# Fitting a Nanobody to a Loop-Rich Site on a DUF4286 Protein

A site made mostly of loops poses a mixed chemical problem: its nonpolar side chains need cover, while its exposed backbone needs hydrogen-bond partners. The target here, a DUF4286 family protein from Alphaproteobacteria, offers such a site, with methionine, leucine and phenylalanine set among small and polar residues.

Target sequence: MAEYKLLVLSNPVDGQDEEFNHWYDTVHLPDVLAVDGVVGAERFRLLSGDRWRYLAIYSLECDDPASVEAELMARAGTERMQMSAAFNLSDFFMGSAQSLAPYRPA

Starting nanobody: EVQLVESGGGLVQPGGSLRLSCAASGGFFGIPAIGWFRQAPGKEREFVAAINLRYGITAYADSVKGRFTISADNSKNTAYLQMNSLKPEDTAVYYCAKIEDGEPVDWGQGTLVTVSS

The two are predicted to dock like this:
């Protein structure tokens, strides 16, 4: 197994930030962590840029991050991972990443 | 130009089922998501369900979770709303719309659903 990050950039539906964040923190994060290979999560509010307001970074431990992404997509919207009406389904980004060599002082 | 046409509304008894259709005459190409909304007499139009057309991810209003299912058939350029366990409070005119940038646009004309004994 290797370590990866899964990044989700998203928006609330306009005017629904409170509902979006409540659902994300109390419902969505637990559901995502229930997927095999997802071992941690941290959420951020973006301070710059104008396309997305929120970022979620998940830590993955798995053989194939594409399989984790496929499982997330298969669950999203089902009873196993109920989505909020406050989540803007028309525009979001999801992608996984592998660490390149960390920069270290010589 | 994309036009959305709803069909499938009607009168049904409580506990019954209906399936609504939303056909896109110009096709689904370039449409990120489709949503169903409803408007009961004297109330504002409210969100019911939405589906992302690329990934199939769905979302539901709390009032319909577990009873309604949205789906899409891209080969037929049609989205569906399967409504089960219908209640009198589901009575409304149901509209579909394109969802772009989180906002419903290009509304259909609506189809009336009446749930009554």
């Amino acid at each position: 197994m290797a370590e990866y990050k899964l990044l989700v950039l998203s928006n609330p539906v306009d005017g629904q930030d409170e509902e979006f964040n409540h659902w994300y923190d109390t419902v969505h994060l637990p559901d995502v962590l229930a997927v095999d290979g997802v071992v941690g999560a941290e959420r951020f509010r973006l301070l710059s840029g104008d396309r997305w307001r929120y970022l979620a970074i998940y830590s993955l431990e798995c053989d194939d991050p594409a399989s984790v992404e496929a499982e997330l997509m298969a669950r999203a919207g089902t009873e196993r991972m109920q989505m909020s009406a406050a989540f803007n389904l028309s525009d979001f980004f999801m992608g996984s990443a592998q660490s390149l060599a960390p920069y270290r002082p010589a | 130009e994309v036009q959305l046409v709803e069909s499938g509304g009607g009168l049904v008894q409580p506990g019954g089922s209906l399936r609504l259709s939303c056909a896109a005459s110009g096709g689904f190409f370039g449409i990120p998501a489709i949503g169903w909304f409803r408007q009961a007499p004297g109330k504002e139009r409210e969100f019911v369900a939405a589906i992302n057309l690329r990934y199939g991810i769905t979302a539901y209003a709390d009032s319909v979770k577990g009873r309604f299912t949205i789906s899409a058939d891209n080969s037929k350029n049609t989205a569906y709303l399967q409504m089960n366990s219908l209640k009198p409070e589901d009575t409304a005119v149901y509209y579909c719309a394109k969802i772009e940038d989180g906002e419903p646009v290009d509304w259909g004309q609506g189809t009336l659903v009446t749930v009554s004994s």

All structures and binding outcomes are predictions drawn from modelled interfaces, not measurements. Residues are numbered sequentially along each chain, not by an antibody scheme. Every substitution is made in the nanobody, and each variant is compared with the parent sequence, the best design so far.

## Variant 1

CDR1 receives serine in place of Phe29 and aspartate in place of Gly30, both without steady target contact. CDR3 receives proline in place of Ile99, which grazes target Ser90, and tyrosine in place of Gly102, whose backbone hydrogen-bonds to target Asn88 and Ser90.

For this combination, predicted binding is higher, and it becomes the parent sequence. Tyr102 trades the backbone bonds for packing on target Val13. The binder's Ala33 and Asn52 now pack on target Leu89, and its Lys65 bonds to target Gln82. Binder Asp101 loses its backbone bond to target Ser90, but it and Glu103 escape nearby target aspartates. Better packing and less repulsion may both contribute.

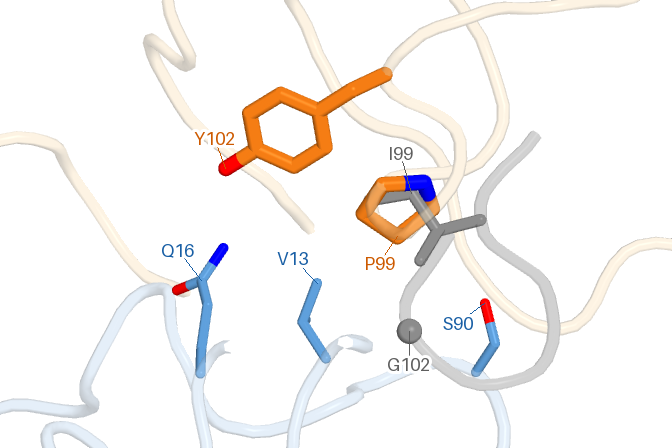
Tyrosine in place of Gly102 and proline in place of Ile99 near target Val13, Gln16 and Ser90, with old side chains gray, new ones orange and target residues blue. The close-ups each come from a single predicted structure, whose polar contacts are dashed; a bond that most other predictions lack is treated as absent in the text.

## Variant 2

Proline goes in place of Tyr55, a CDR2 residue that packs on target Met73 and Phe92.

This variant's affinity is estimated to be far lower than the parent's. Pro55 reaches only Met73, so losing aromatic packing on Phe92 is a likely cost. Proline may also distort the loop.

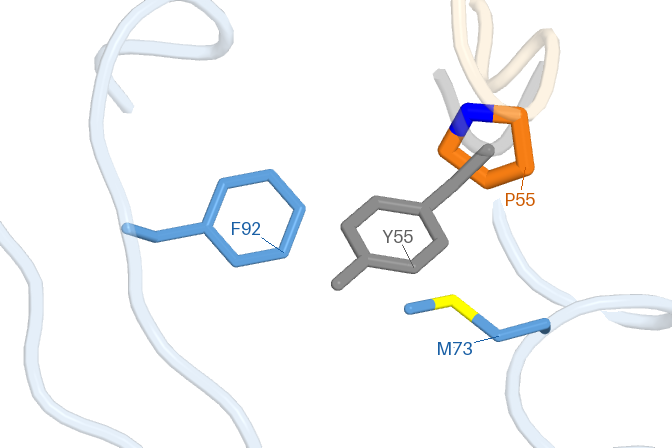
Proline in place of Tyr55, with target Met73 and Phe92.

## Variant 3

Leucine in place of Phe28 and lysine in place of Arg54 alter positions without steady contact. Isoleucine in place of Pro99, beside target Ser90, and glycine in place of Tyr102, on target Val13, restore the original CDR3.

With these applied, binding is presumably reduced. The original backbone bonds to target Asn88 and Ser90 return, but binder Glu100 loses a hydrogen bond to Ser90, and packing by positions 102 and 33 is lost. The backbone bonds seem a poor exchange.

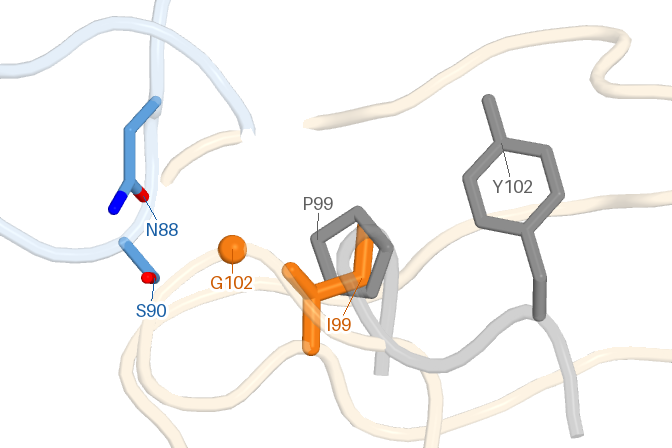
Glycine in place of Tyr102 and isoleucine in place of Pro99, with target Asn88 and Ser90.

## Variant 4

Asparagine goes in place of both Pro32 and Tyr102, which pack on target Ser90 and Val13 respectively. Leucine goes in place of both Thr58, which bonds to the backbone of target Gly77, and Ala59, which packs on target Met83.

According to the structural model, the set decreases binding. Asn32 gains a bond to the Ser90 backbone, and Leu59 spreads across target Met83, Ser84, Ala85 and Leu89. However, Leu58 lacks threonine's hydroxyl and Asn102 has no steady partner, losses that may outweigh the gains.

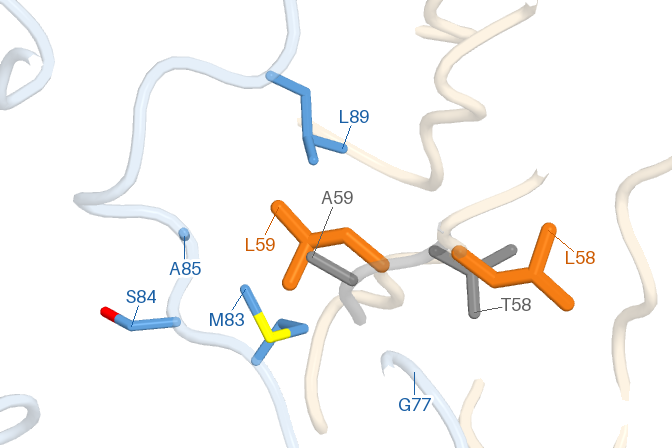
Leucine in place of Ala59 and Thr58, with target Gly77, Met83, Ser84, Ala85 and Leu89.

## Variant 5

Threonine goes in place of Pro99, which only brushes target Ser90.

For this substitution, computed binding is lower. Thr99 grazes target Asn88 and Ser90, while binder Asn52 stops packing on target Leu89 and binder Glu100 loses its bond to Ser90. Proline's rigid ring probably helps position its neighbours.

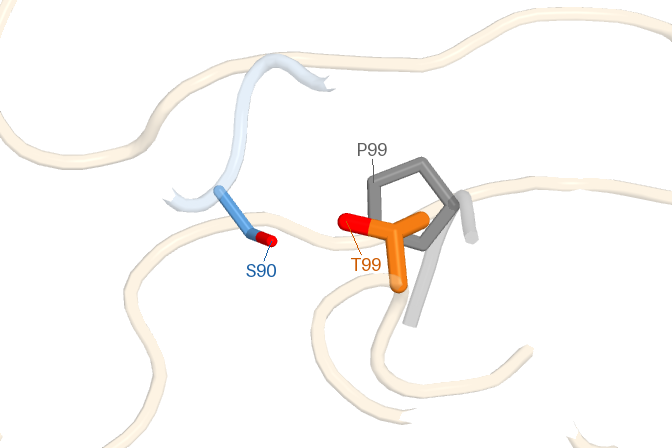
Threonine in place of Pro99, with target Ser90.

## Variant 6

This variant has leucine in place of both Ile31 and Ile51, asparagine in place of Asp101, and aspartate in place of Val105. Only Ile51 touches the target, lightly, at Leu89.

Its affinity is estimated to be higher than the parent's, and all four substitutions are carried forward. The contacts are unchanged and do not explain the gain.

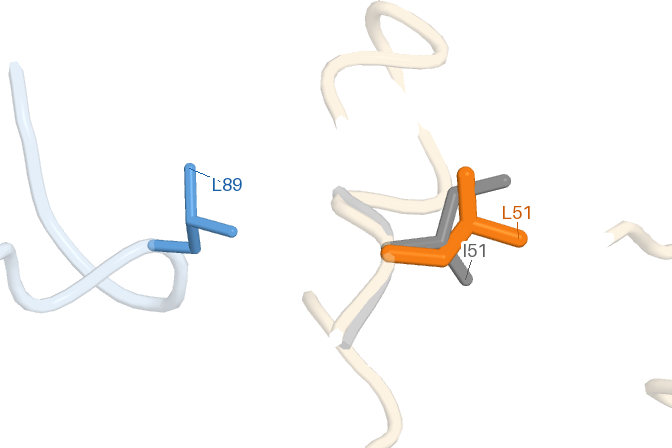
Leucine in place of Ile51, with target Leu89.

## Variant 7

Glutamate goes in place of Tyr102, the CDR3 ring resting on target Val13.

With glutamate there, binding is presumably reduced. Glu102 merely skims target Val13, Asp14 and Gln16, and binder Glu100 also stops packing on Val13. A carboxylate is probably poor cover for valine, particularly beside an aspartate.

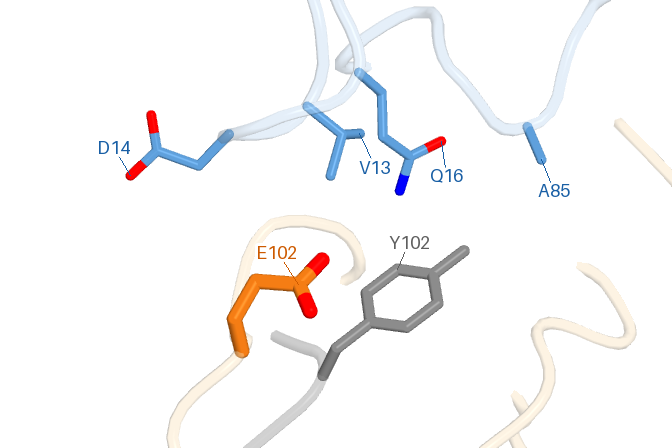
Glutamate in place of Tyr102, with target Val13, Asp14, Gln16 and Ala85.

## Variant 8

Leucine goes in place of Ile57, which sits in CDR2 against target Met73, Ala76, Leu89 and Phe92.

According to the structural model, this greatly decreases binding. Leu57 touches the same residues, so the contacts alone give no explanation. Isoleucine branches closer to the backbone, and that shape may fit the cluster better.

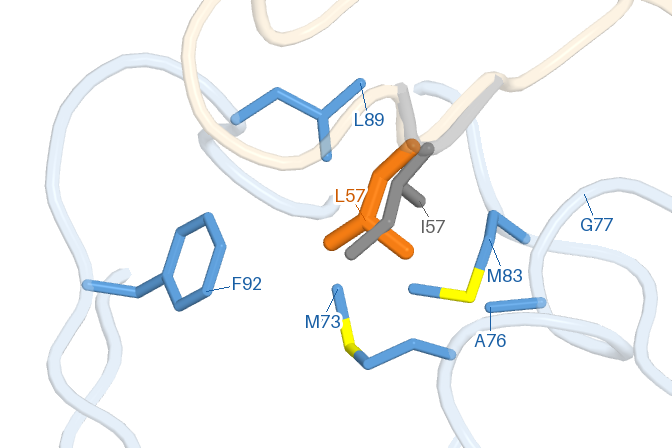
Leucine in place of Ile57, with target Met73, Ala76, Leu89 and Phe92.

## Variant 9

Tyrosine goes in place of Ile57, within the same nonpolar cluster.

For this substitution, predicted binding is far lower, and no reliable complex emerges. The ring is probably too large for a space that seems selective about shape.

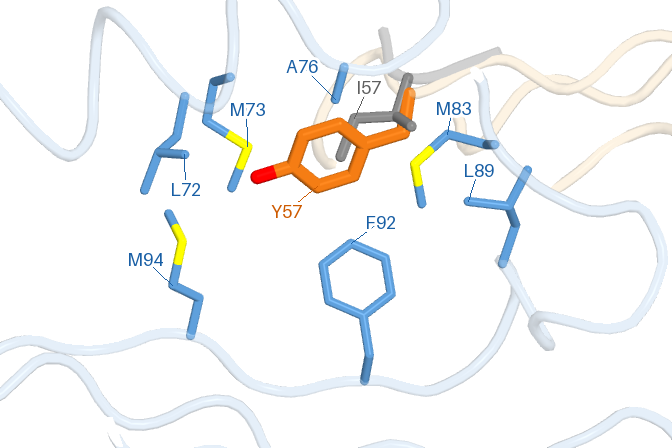
Tyrosine in place of Ile57, overlaid on the parent's pose near target Met73, Ala76, Leu89 and Phe92.

## Variant 10

Isoleucine goes in place of Tyr55, which covers target Met73 and Phe92.

Affinity is estimated to be far below the parent's, with no dependable binding geometry. Together with the proline result, this suggests that nonpolar character is not enough and that a broad, flat ring matters.

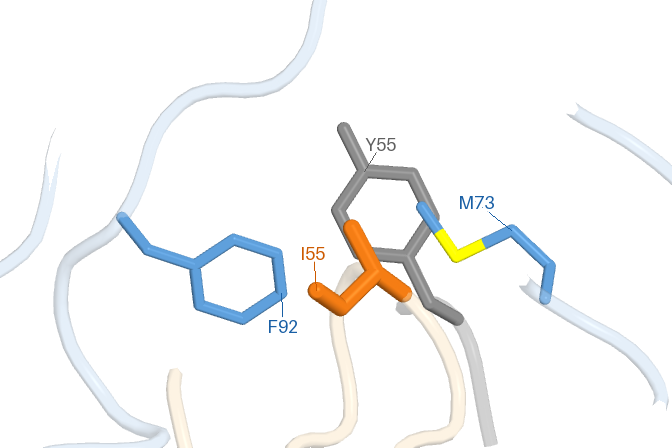
Isoleucine in place of Tyr55, overlaid on the parent's pose near target Met73 and Phe92.

## Variant 11

Tyrosine goes in place of Ala50, a CDR2 residue in light contact with target Leu89.

With tyrosine there, binding is presumably much reduced, and the nanobody cannot be placed with confidence. Alanine's slight contact evidently need not mean spare room, as a ring may crowd the target's loop.

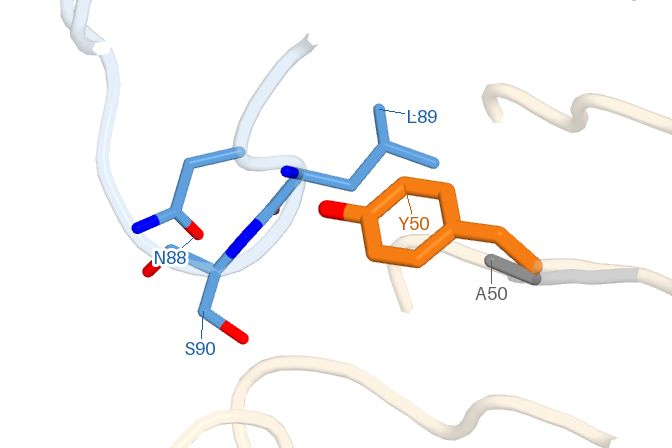
Tyrosine in place of Ala50, overlaid on the parent's pose near target Asn88, Leu89 and Ser90.

## Variant 12

CDR2 receives isoleucine in place of Leu51, leucine in place of Ile57, asparagine in place of Thr58 and tryptophan in place of Ala59. The old residues meet target Leu89, the nonpolar cluster, Gly77 and Met83 respectively.

According to the structural model, binding decreases sharply, and the pose is uncertain. Leu57 was costly alone and may suffice to explain this.

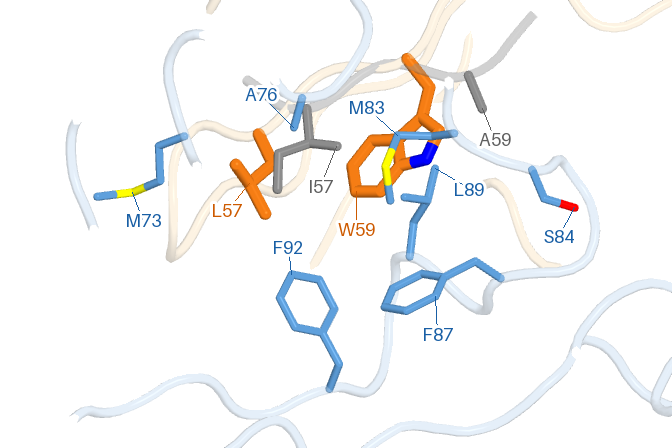
Leucine in place of Ile57 and tryptophan in place of Ala59, with target Met73, Met83, Leu89 and Phe92.

## Variant 13

Glutamine goes in place of both Ala33, which packs on target Leu89 and Ser90, and Tyr102, on target Val13. Serine goes in place of Pro99, beside Ser90, and threonine in place of Glu100, which packs on Val13 and bonds to Ser90.

For this set, computed binding is far lower. Gln33 bonds to the Ser90 backbone, but both it and binder Asn52 lose Leu89. Thr100 keeps only Val13, while Ser99 and Gln102 make no steady contact. One new bond apparently cannot repay these losses.

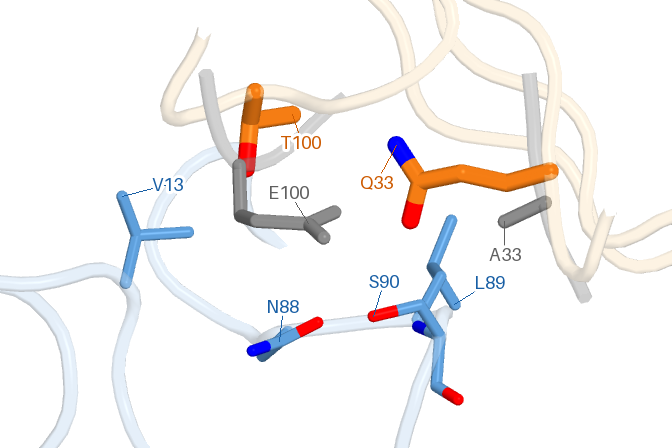
Glutamine in place of Ala33 and threonine in place of Glu100, with target Val13, Asn88, Leu89 and Ser90.

## Variant 14

Leucine goes in place of Phe28, a CDR1 residue with no steady target contact.

Affinity is estimated to be higher than the parent's, and this variant becomes the parent sequence. Leu28 makes no steady contact either, so any effect is presumably indirect. Its presence in variant 3 shows how a combination can conceal a useful substitution.

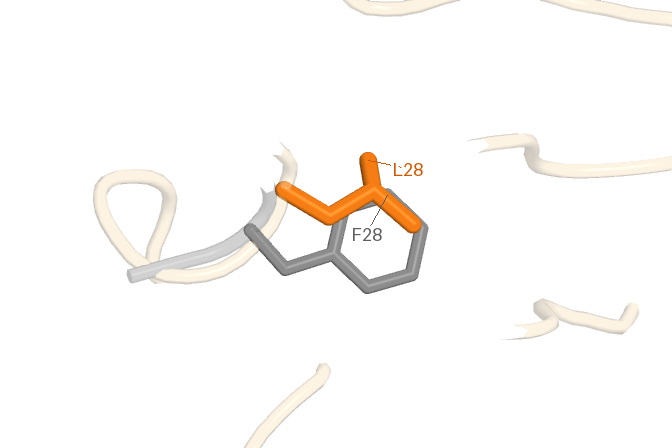
Leucine in place of Phe28, with no target residue close enough to be drawn.

## Variant 15

CDR2 receives isoleucine in place of Leu51, phenylalanine in place of Tyr55, valine in place of Thr58 and leucine in place of Ala59. The old residues meet target Leu89, the Met73–Phe92 pair, the Gly77 backbone and Met83 respectively.

With these applied, binding is presumably reduced. Phe55 retains both partners and Leu59 again broadens its contacts, but Val58 packs on Gly77 without bonding, and binder Lys65 stops packing on target Gln82. As in variant 4, the missing hydroxyl or the bulkier residue 59 could be responsible.

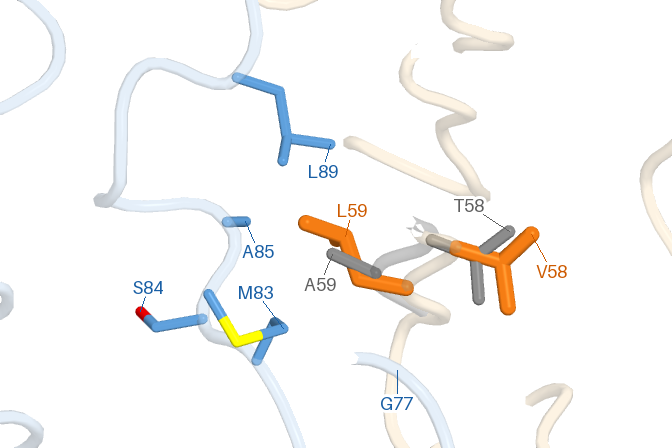
Leucine in place of Ala59 and valine in place of Thr58, with target Gly77, Met83, Ser84, Ala85 and Leu89.

## Variant 16

Valine goes in place of Pro32, on target Ser90, and phenylalanine in place of both Leu51, near target Leu89, and Tyr102, on target Val13. Tyrosine goes in place of Asn52, which packs on Leu89 and bonds to its backbone.

According to the structural model, binding decreases greatly, leaving no trustworthy pose. New rings may crowd Leu89 while removing its amide partner, though no substitution is isolated.

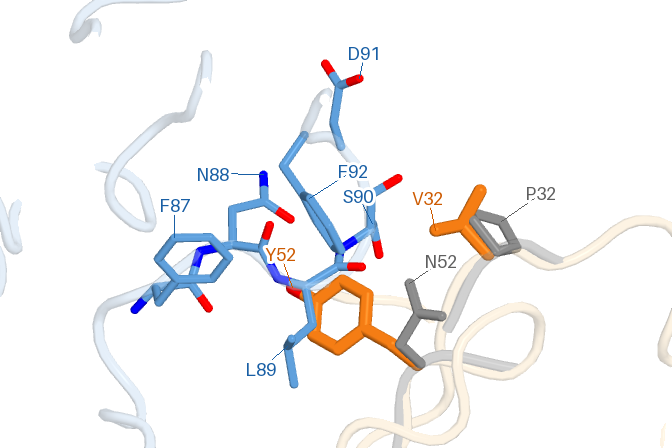
Tyrosine in place of Asn52 and valine in place of Pro32, overlaid on the parent's pose near target Leu89 and Ser90.

## Variant 17

Aspartate in place of Asn52 and tyrosine in place of Thr58 alter the partners of the target's Leu89 and Gly77 backbones. Phenylalanine in place of Tyr55 and arginine in place of Ile57 alter residues packed on target Met73.

For this combination, predicted binding is far lower, without a credible complex. Burying two charges against largely nonpolar surface is one plausible cause.

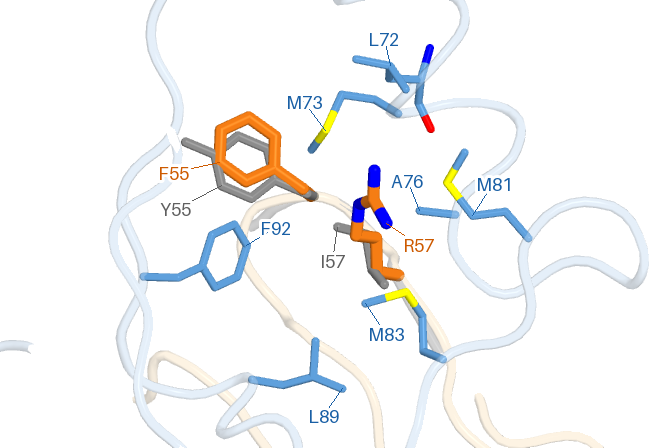
Arginine in place of Ile57 and phenylalanine in place of Tyr55, overlaid on the parent's pose near target Met73, Leu89 and Phe92.

## Variant 18

This variant has tyrosine in place of Ala33, tryptophan in place of Tyr55, glutamine in place of Ala59 and serine in place of Tyr102. The old residues pack on the target's Leu89–Ser90 segment, Met73–Phe92 pair, Met83 and Val13 respectively.

Its affinity is estimated to be far lower than the parent's, and its placement is unresolved. Enlarging three contact residues while shrinking another may spoil the fit.

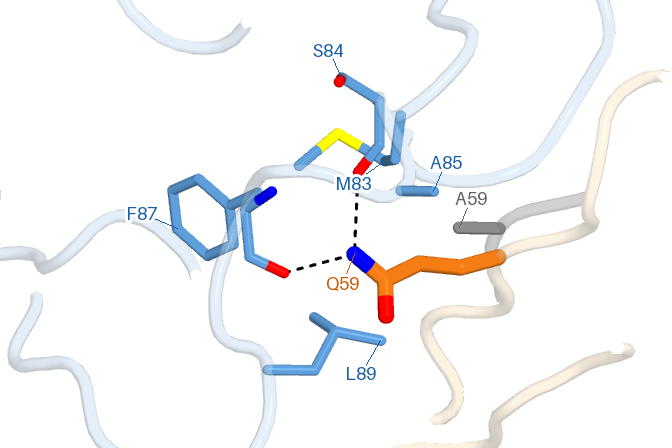
Glutamine in place of Ala59, with target Met83, Ser84, Ala85, Phe87 and Leu89.

## What the Target Asks of a Binder

The best design is variant 14, which also carries the substitutions of variants 1 and 6. Its interface is confidently modelled, and it is predicted to bind far better than the starting nanobody.

Final nanobody: EVQLVESGGGLVQPGGSLRLSCAASGGLSDLPAIGWFRQAPGKEREFVAALNLRYGITAYADSVKGRFTISADNSKNTAYLQMNSLKPEDTAVYYCAKPENYEPDDWGQGTLVTVSS

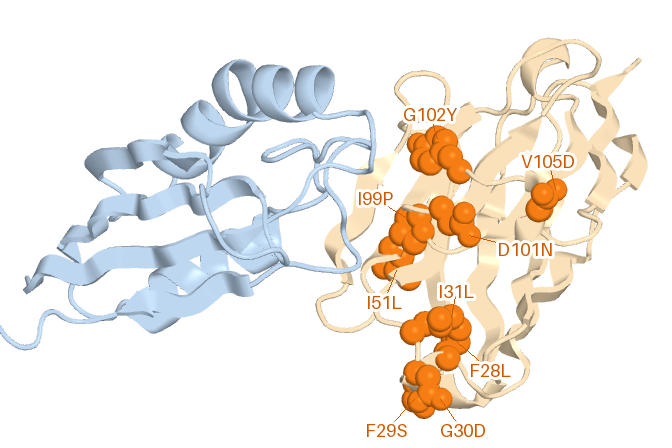
The final complex, with the target pale blue, the binder pale orange and side chains that differ from the start as orange spheres.

The predictions favor an aromatic ring at binder position 55, over target Met73 and Phe92, and specifically isoleucine at 57, against target Met73, Ala76 and Leu89. In CDR3 they favor tyrosine at 102 to cover target Val13, with proline at 99 apparently helping Glu100 bond to target Ser90.

With less certainty, since these positions were changed only in combination, they favor Asn52 and Thr58 as hydrogen-bond partners for the target's backbone, and compact residues at 32, 33 and 59. Framework Phe47 and Lys65 complete the interface at target Ala85 and Gln82, and leucine is preferred at 28, outside it.

The predictions disfavor a bulky ring at 50 or 57, loss of the ring at 55, glutamate at 102, and trading established packing for an extra hydrogen bond.